Mutating a nanobody against EngB

The target is the probable GTP-binding protein EngB of Lactobacillus delbrueckii subsp. bulgaricus: MIINQSEFSVSAVKASQYPEGGLDEIALAGRSNVGKSSFINTLLQRKNLARTSSSPGKTQTLNFYRVDSDQADFYLVDVPGYGYAKVSKKQREEFGEMIQDYLETRAYLKGLILMIDGRHEPTVDDIAMYDYAQYLNLPILLVATKMDKIKKNAFNKTEAAFRKHLNLNKDNVTFLPFSSVTKLNVDQVKDWIQARLYEE

The starting binder is a nanobody: EVQLVESGGRLVRTGGSLRLSCAASGLTSRTMAESWFRQAPGKEREVVADILIISDYTWHADFVKGRFTISRDNAKNTVYLQMNSLKPEDTAVYYCARATGIFPSQPDHWGQGTQVTVSS

Structure prediction before any mutation:
Amino acid sequence: MIINQSEFSVSAVKASQYPEGGLDEIALAGRSNVGKSSFINTLLQRKNLARTSSSPGKTQTLNFYRVDSDQADFYLVDVPGYGYAKVSKKQREEFGEMIQDYLETRAYLKGLILMIDGRHEPTVDDIAMYDYAQYLNLPILLVATKMDKIKKNAFNKTEAAFRKHLNLNKDNVTFLPFSSVTKLNVDQVKDWIQARLYEE
Amino acid sequence: EVQLVESGGRLVRTGGSLRLSCAASGLTSRTMAESWFRQAPGKEREVVADILIISDYTWHADFVKGRFTISRDNAKNTVYLQMNSLKPEDTAVYYCARATGIFPSQPDHWGQGTQVTVSS
């Protein structure tokens, strides 16, 4: 897969705001500060297309990035980072509803990339998101981020820790170590995305 | 307007066992996770165990691992904490909690608590 063009398309908080036209969608989720913006920019070969959120109290939205490639055109859907510390009960409920509505009802959603910091064991929130995606029977790419900060001979320990908490012996999940710094497995991420766009 | 009511806290000897219950009543809202927390005098409230409703995945804090077990009974809308090999440092008020969003780290419903006292 060769990315020809990419651009921000639209922010959405409810289904009436989702893009029209029927392009397939790949969702991207993870905790705040997992490196999601760096992942998007590295994957799409852009410097500042996705920005790291730093503004407390900002409205949380699904951000749709249109991606034109030599294989297919699609949306990469940036789900807001979870686990942000100081939000109101109302904000948490609205965030949860937005994510659940999208994941449950969107027919064009073909898979979820779930990012977890490879330096640490999965958090309960990571496991909850994984459980929810498995309950919905979504194809899952599980990405261990920041693997440039781990010695290469310790990668098996990282995968074993993830398997301990997430039960990765399922047909709908693939595990990849990743680094935005070294570009580790960027091509394998693209291969996984391409395979989702050709599935029925 | 869900109400969570803990029960089963009492005085027990070191090495003893105790089972806490947490029953929900009132209007039910969607629940994604159930948890037990505890608060010892002069200390901050800390998570003891979580159970994720979709998968029944359970997590236990290291300080209770192998001694405490969270479980639930869907028919009774009740979550339990089985506590074995109790130690004096387990003395605390125990609270059950529920999270209605996907993410269990931020519970939004709390019980009133039940006192557990472990004598030496």

The site on EngB includes helical residues from Arg92 to Glu104 and from Val124 to Tyr135, along with His165 and a loop around Tyr82. Numbering is sequential along each chain and follows no antibody scheme. All structures and outcomes are computed, with each verdict resting on a score for the modelled interface rather than an experiment. Each candidate is made from, and compared with, the best design so far, called the template.

Binder Ile102 touches target Ile99, Gln100, Ala128, Met129 and Tyr132; binder Phe103 touches target Tyr82, Phe95, Asp125 and Met129; and binder Gln106 meets target Tyr84 and Arg92. What do the CDR3 mutations I102Y, F103V and Q106Y do together?

Prediction: The candidate is inferior by the score. The binder shifts, and although its Tyr106 hydrogen-bonds to target Arg92, its Val103 only grazes target Gly96. Losing the phenyl ring may be costly, but the three effects cannot be separated.

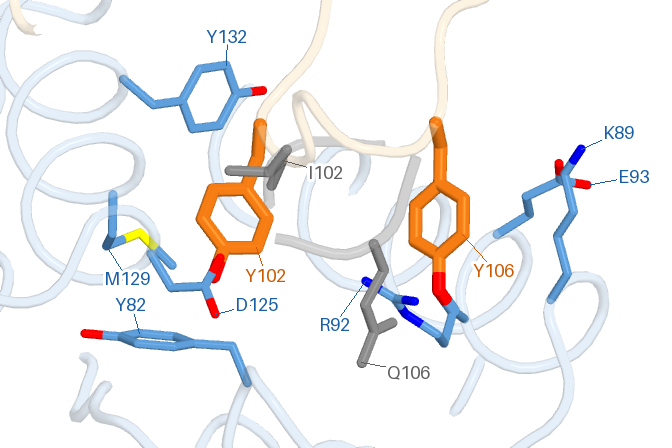
I102Y and Q106Y near target Tyr82, Arg92 and Tyr132, with old side chains gray, new ones orange and target residues blue. Throughout, dashed lines are the polar contacts of just the one model drawn; only those that persist from model to model count as bonds in the text.

Binder Phe103 and Gln106 have those same contacts, while binder Asp108 lies against target Lys89, near the like-charged Glu93. What follows from F103K, Q106V and D108Y?

Prediction: Binding is expected to be greatly impaired. The pose moves, and binder Lys103 keeps only target Tyr82 of the ring's four partners. A charge probably suits this largely hydrophobic patch poorly, though the other mutations may contribute.

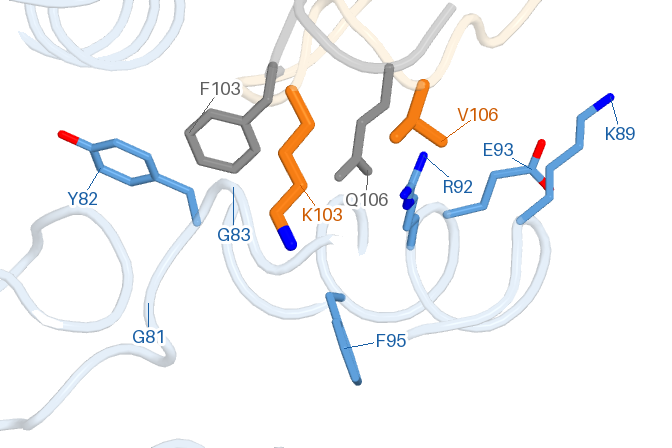
F103K and Q106V near target Tyr82, Arg92 and Phe95.

What if F103Y alone adds a hydroxyl to the ring that touches target Tyr82, Phe95, Asp125 and Met129?

Prediction: The score is about level, and the template stays. Binder Tyr103 keeps all four partners, suggesting that the ring matters and the hydroxyl adds little.

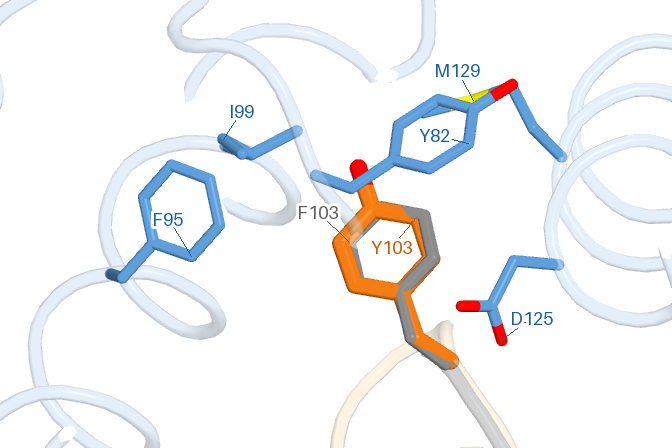
F103Y among target Tyr82, Phe95, Asp125 and Met129.

In CDR2, binder Leu52 rests on target Ile127 and Ala128, and binder Ser55 hydrogen-bonds to target Asp131. Binder Ser105 bonds to target Asp125 through both backbone and side chain. How do L52R, S55R and S105G fare?

Prediction: This candidate is far inferior by the score. In a shifted pose, binder Arg55 forms a salt bridge with target Asp131, but binder Arg52 and Gly105 make no lasting contact. The new charge pair apparently cannot repay the lost packing and hydrogen bonds.

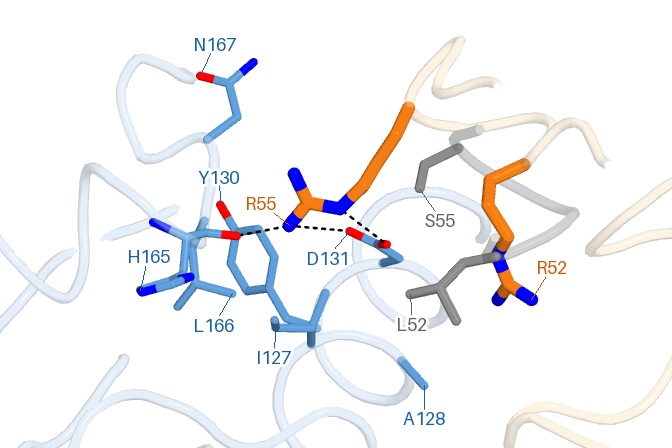
S55R and L52R near target Ile127, Asp131 and His165.

Binder Ile54 leans on target Tyr132 and Tyr135. What does I54L do?

Prediction: It is predicted to improve binding, and this candidate becomes the template. Binder Leu54 touches both tyrosines and target Asp131. Leucine branches farther from the backbone, which may fit this helical surface better.

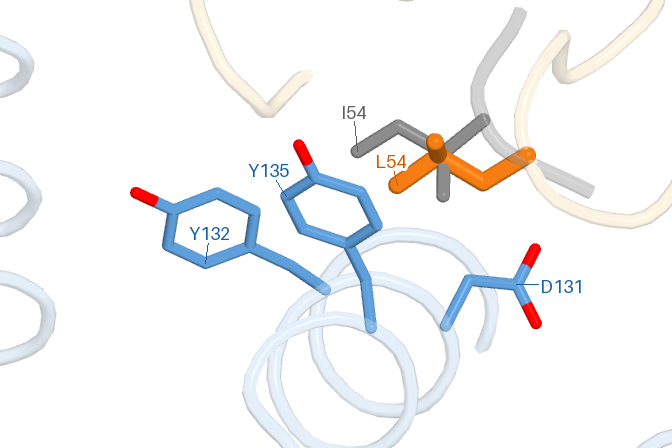
I54L beside target Asp131, Tyr132 and Tyr135.

Binder Ile102 now contacts target Gln100, Ala128, Met129 and Tyr132. How does the same exchange, I102L, fare here?

Prediction: The score hardly moves, so isoleucine stays. Binder Leu102 retains only target Met129 and Tyr132, while binder Arg30 finds new polar partners. Either aliphatic shape seems acceptable.

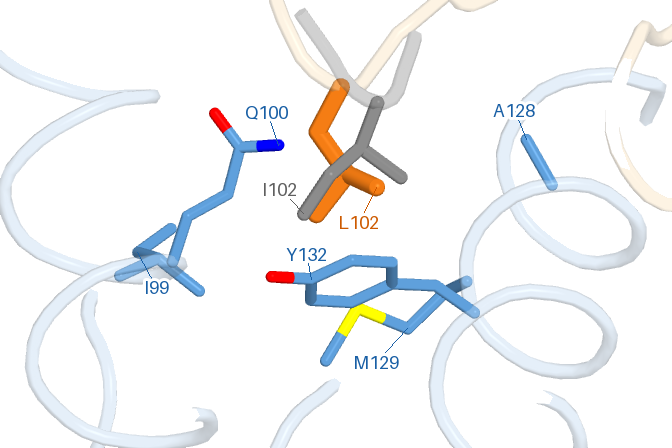
I102L near target Gln100, Met129 and Tyr132.

What happens when I102H puts a polar ring in place of that isoleucine, against target Met129 and Tyr132?

Prediction: The mutation is predicted to impair binding. Binder His102 touches target Ile99, Met129 and Tyr132, and neighboring binder Phe103 loses target Asp125. These mostly nonpolar partners probably compensate histidine poorly for leaving water.

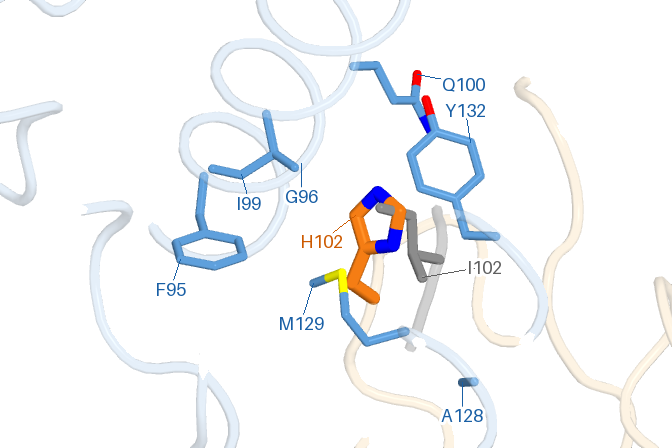
I102H near target Ile99, Met129 and Tyr132.

Binder Gln106 lies against target Arg92. What comes of introducing a negative charge with Q106D?

Prediction: The candidate roughly ties with the template and is not kept. Binder Asp106 still touches the arginine but forms no salt bridge, which may be why the charge brings no gain.

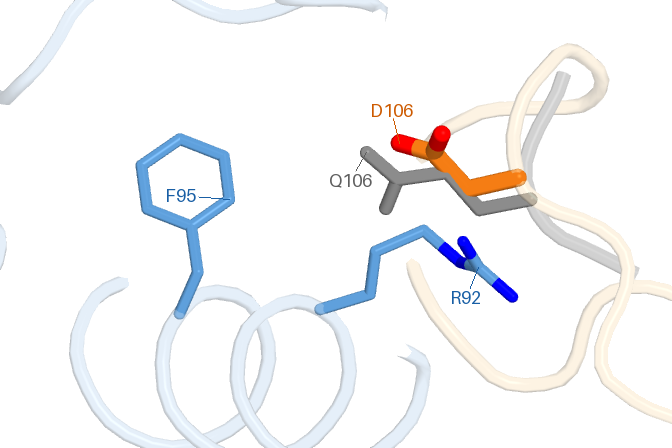
Q106D near target Arg92 and Phe95.

In CDR1, binder Met32 touches target Tyr132. What is the effect of M32F?

Prediction: Slightly superior by the score, this becomes the template. Binder Phe32 meets the same tyrosine. Contact between two rings may help, even though binder Ile102 loses target Ala128 and Met129.

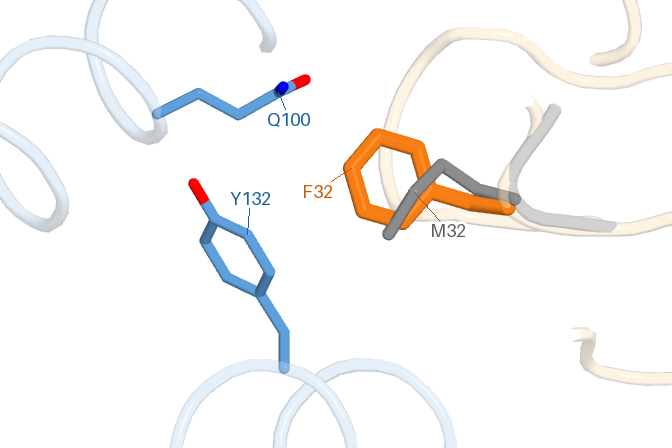
M32F near target Gln100 and Tyr132.

Binder Gln106 still rests on target Arg92. What if Q106A trims it to a methyl group?

Prediction: Modelled binding is essentially unchanged, and glutamine stays. Alanine also touches the arginine, so the amide appears dispensable.

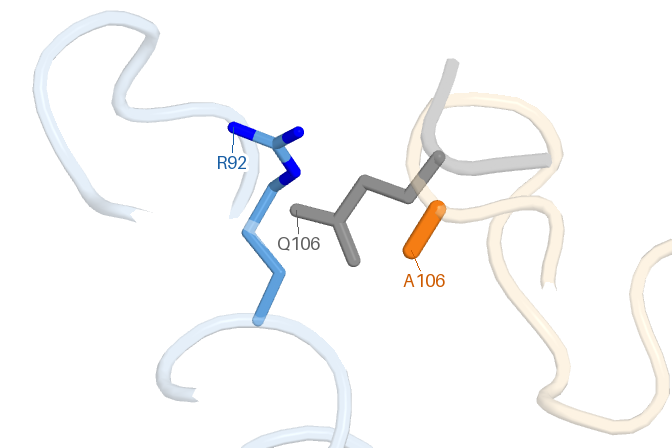
Q106A beside target Arg92.

Binder Ser105 hydrogen-bonds to target Asp125 through its hydroxyl and backbone. How does S105N compare?

Prediction: It is inferior by the score. Binder Asn105 loses those bonds and only brushes target Arg92 and Asp125. Although polar, asparagine is probably too long to reproduce serine's geometry.

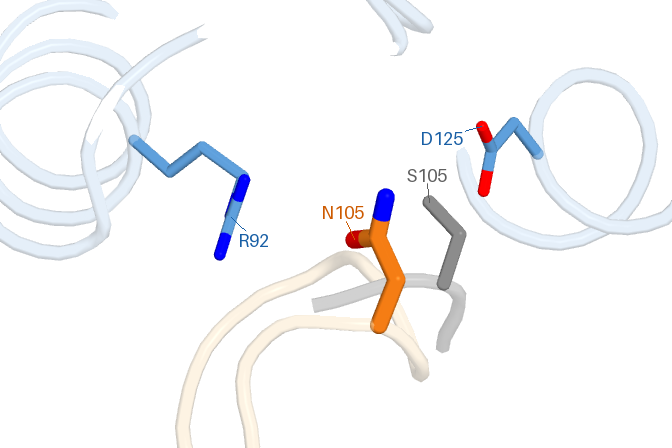
S105N near target Arg92 and Asp125.

Binder Ser55 bonds to target Asp131, binder Phe103 sits in its patch by target Met129, and binder Pro104 touches target Val124, Asp125 and Ala128. What do S55K, F103I and P104V do?

Prediction: Together they are expected to impair binding. Binder Lys55 loses the hydrogen bond and approaches the like-charged target Lys170. Binder Ile103 keeps only target Tyr82 and Phe95, while binder Val104 stays near proline's partners. Repulsion and reduced packing are plausible causes, but neither is isolated.

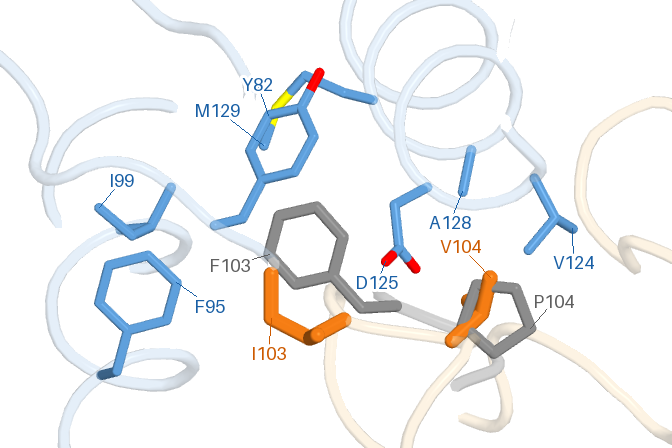
F103I and P104V near target Tyr82, Phe95, Val124 and Asp125.

Binder Glu34 and Ile53 have no consistent target partners, and binder Gln106 touches target Arg92. What follows from E34D, I53L and Q106Y?

Prediction: The trio is predicted to improve binding slightly, and all three enter the template. Binder Tyr106 lies against target Arg92 and Phe95 and hydrogen-bonds to the backbone of target Gly83 and Tyr84. The other two residues remain without steady contacts but could act indirectly, so the credit belongs to the set.

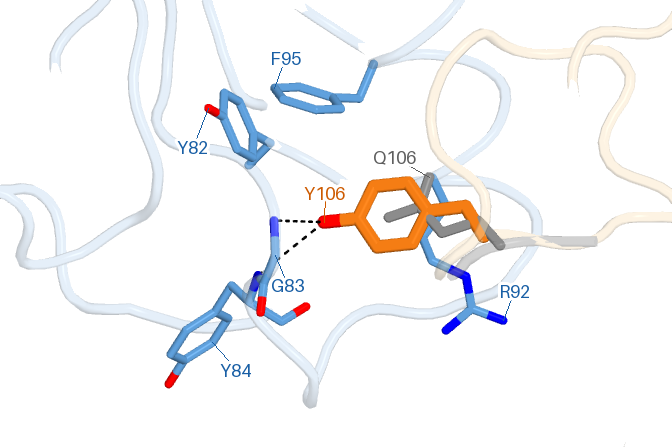
Q106Y near target Gly83, Tyr84, Arg92 and Phe95.

Binder Leu54 contacts target Asp131, Tyr132 and Tyr135. What happens when L54I restores the original residue?

Prediction: The result is slightly inferior by the score, so leucine stays. Isoleucine reaches the same three residues here, so the preference may reflect a subtler difference in fit.

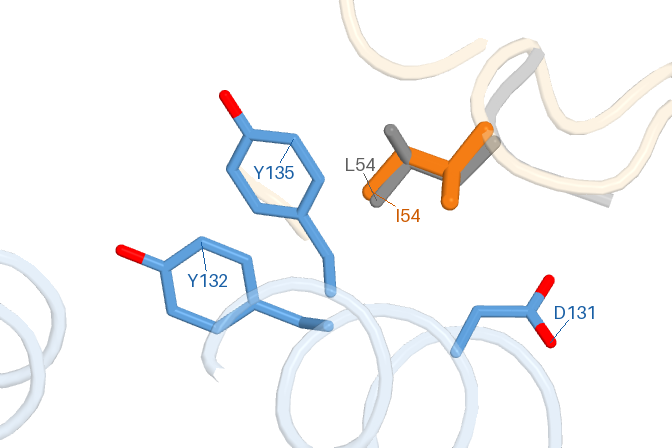
L54I beside target Asp131, Tyr132 and Tyr135.

Binder Tyr106 engages target Gly83, Tyr84, Arg92 and Phe95. How does Y106N fare?

Prediction: The two score about alike, and tyrosine stays. Binder Asn106 touches and hydrogen-bonds to target Arg92 alone. The tyrosine's wider contacts therefore seem unnecessary.

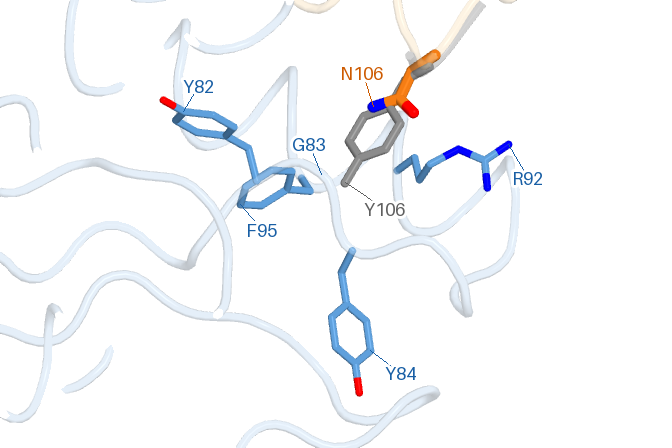
Y106N near target Gly83, Tyr84, Arg92 and Phe95.

Binder Ser105 remains hydrogen-bonded to target Asp125. What if S105Y supplies a hydroxyl on an aromatic ring?

Prediction: Computed binding is severely impaired. Binder Tyr105 presses against target Arg92 and Asp125 without serine's hydrogen bonds, and binder Tyr57 loses its bond to target His165. The ring probably carries the hydroxyl too far out and disturbs the surrounding fit.

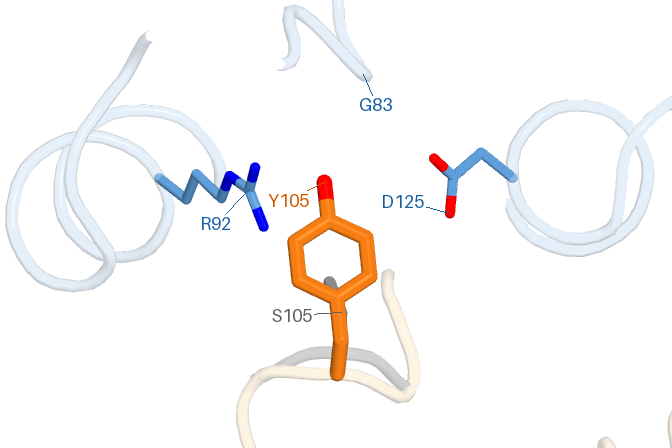
S105Y near target Gly83, Arg92 and Asp125, with the old binder laid onto the new pose.

Binder Ala33, in CDR1, makes no stable contact with EngB. What does A33S do?

Prediction: The candidate is slightly superior by the score and becomes the template. Serine makes no stable contact either, so the contacts do not explain the gain.

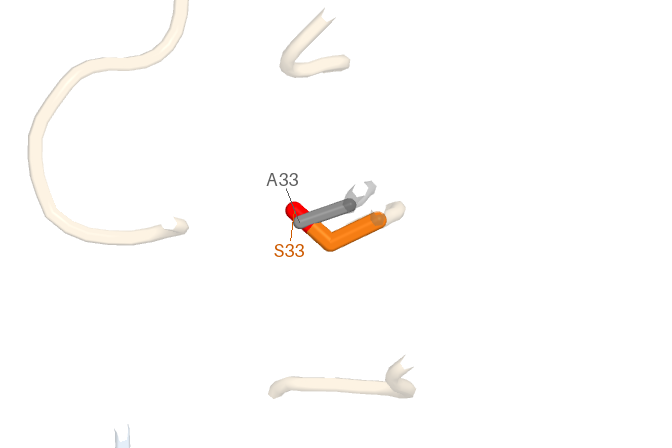
A33S, with no target residue close enough to be drawn.

The best design overall carries M32F, A33S, E34D, I53L, I54L and Q106Y. It is far superior to the start by the score, and its interface is predicted with confidence.

Its sequence is: EVQLVESGGRLVRTGGSLRLSCAASGLTSRTFSDSWFRQAPGKEREVVADILLLSDYTWHADFVKGRFTISRDNAKNTVYLQMNSLKPEDTAVYYCARATGIFPSYPDHWGQGTQVTVSS

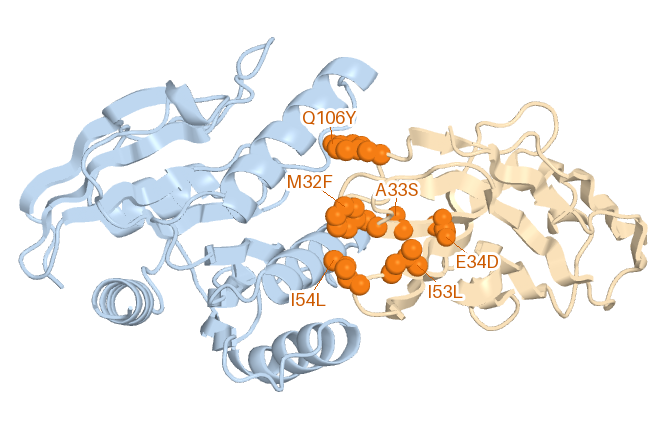
The final complex, with the target pale blue, the binder pale orange and side chains that differ from the start as orange spheres.

Against this target, the predictions favor a CDR3 with an aliphatic residue at binder position 102, by target Tyr132, and an aromatic ring at 103, against target Tyr82, Phe95 and Met129. Binder Pro104 packs alongside, and serine is preferred at 105 for its hydrogen bonds to target Asp125. Binder position 106 accepts varied side chains.

Around target Tyr132, they favor binder Leu54 and, slightly, Phe32. Binder Leu52 on target Ile127 and Ala128, and binder Ser55 on target Asp131, also look worth keeping, although they, like binder Pro104, are changed only in combinations. The predictions disfavor histidine at binder position 102, larger residues at 105, and combinations that remove the ring at 103 or put positive charges at 52 or 55.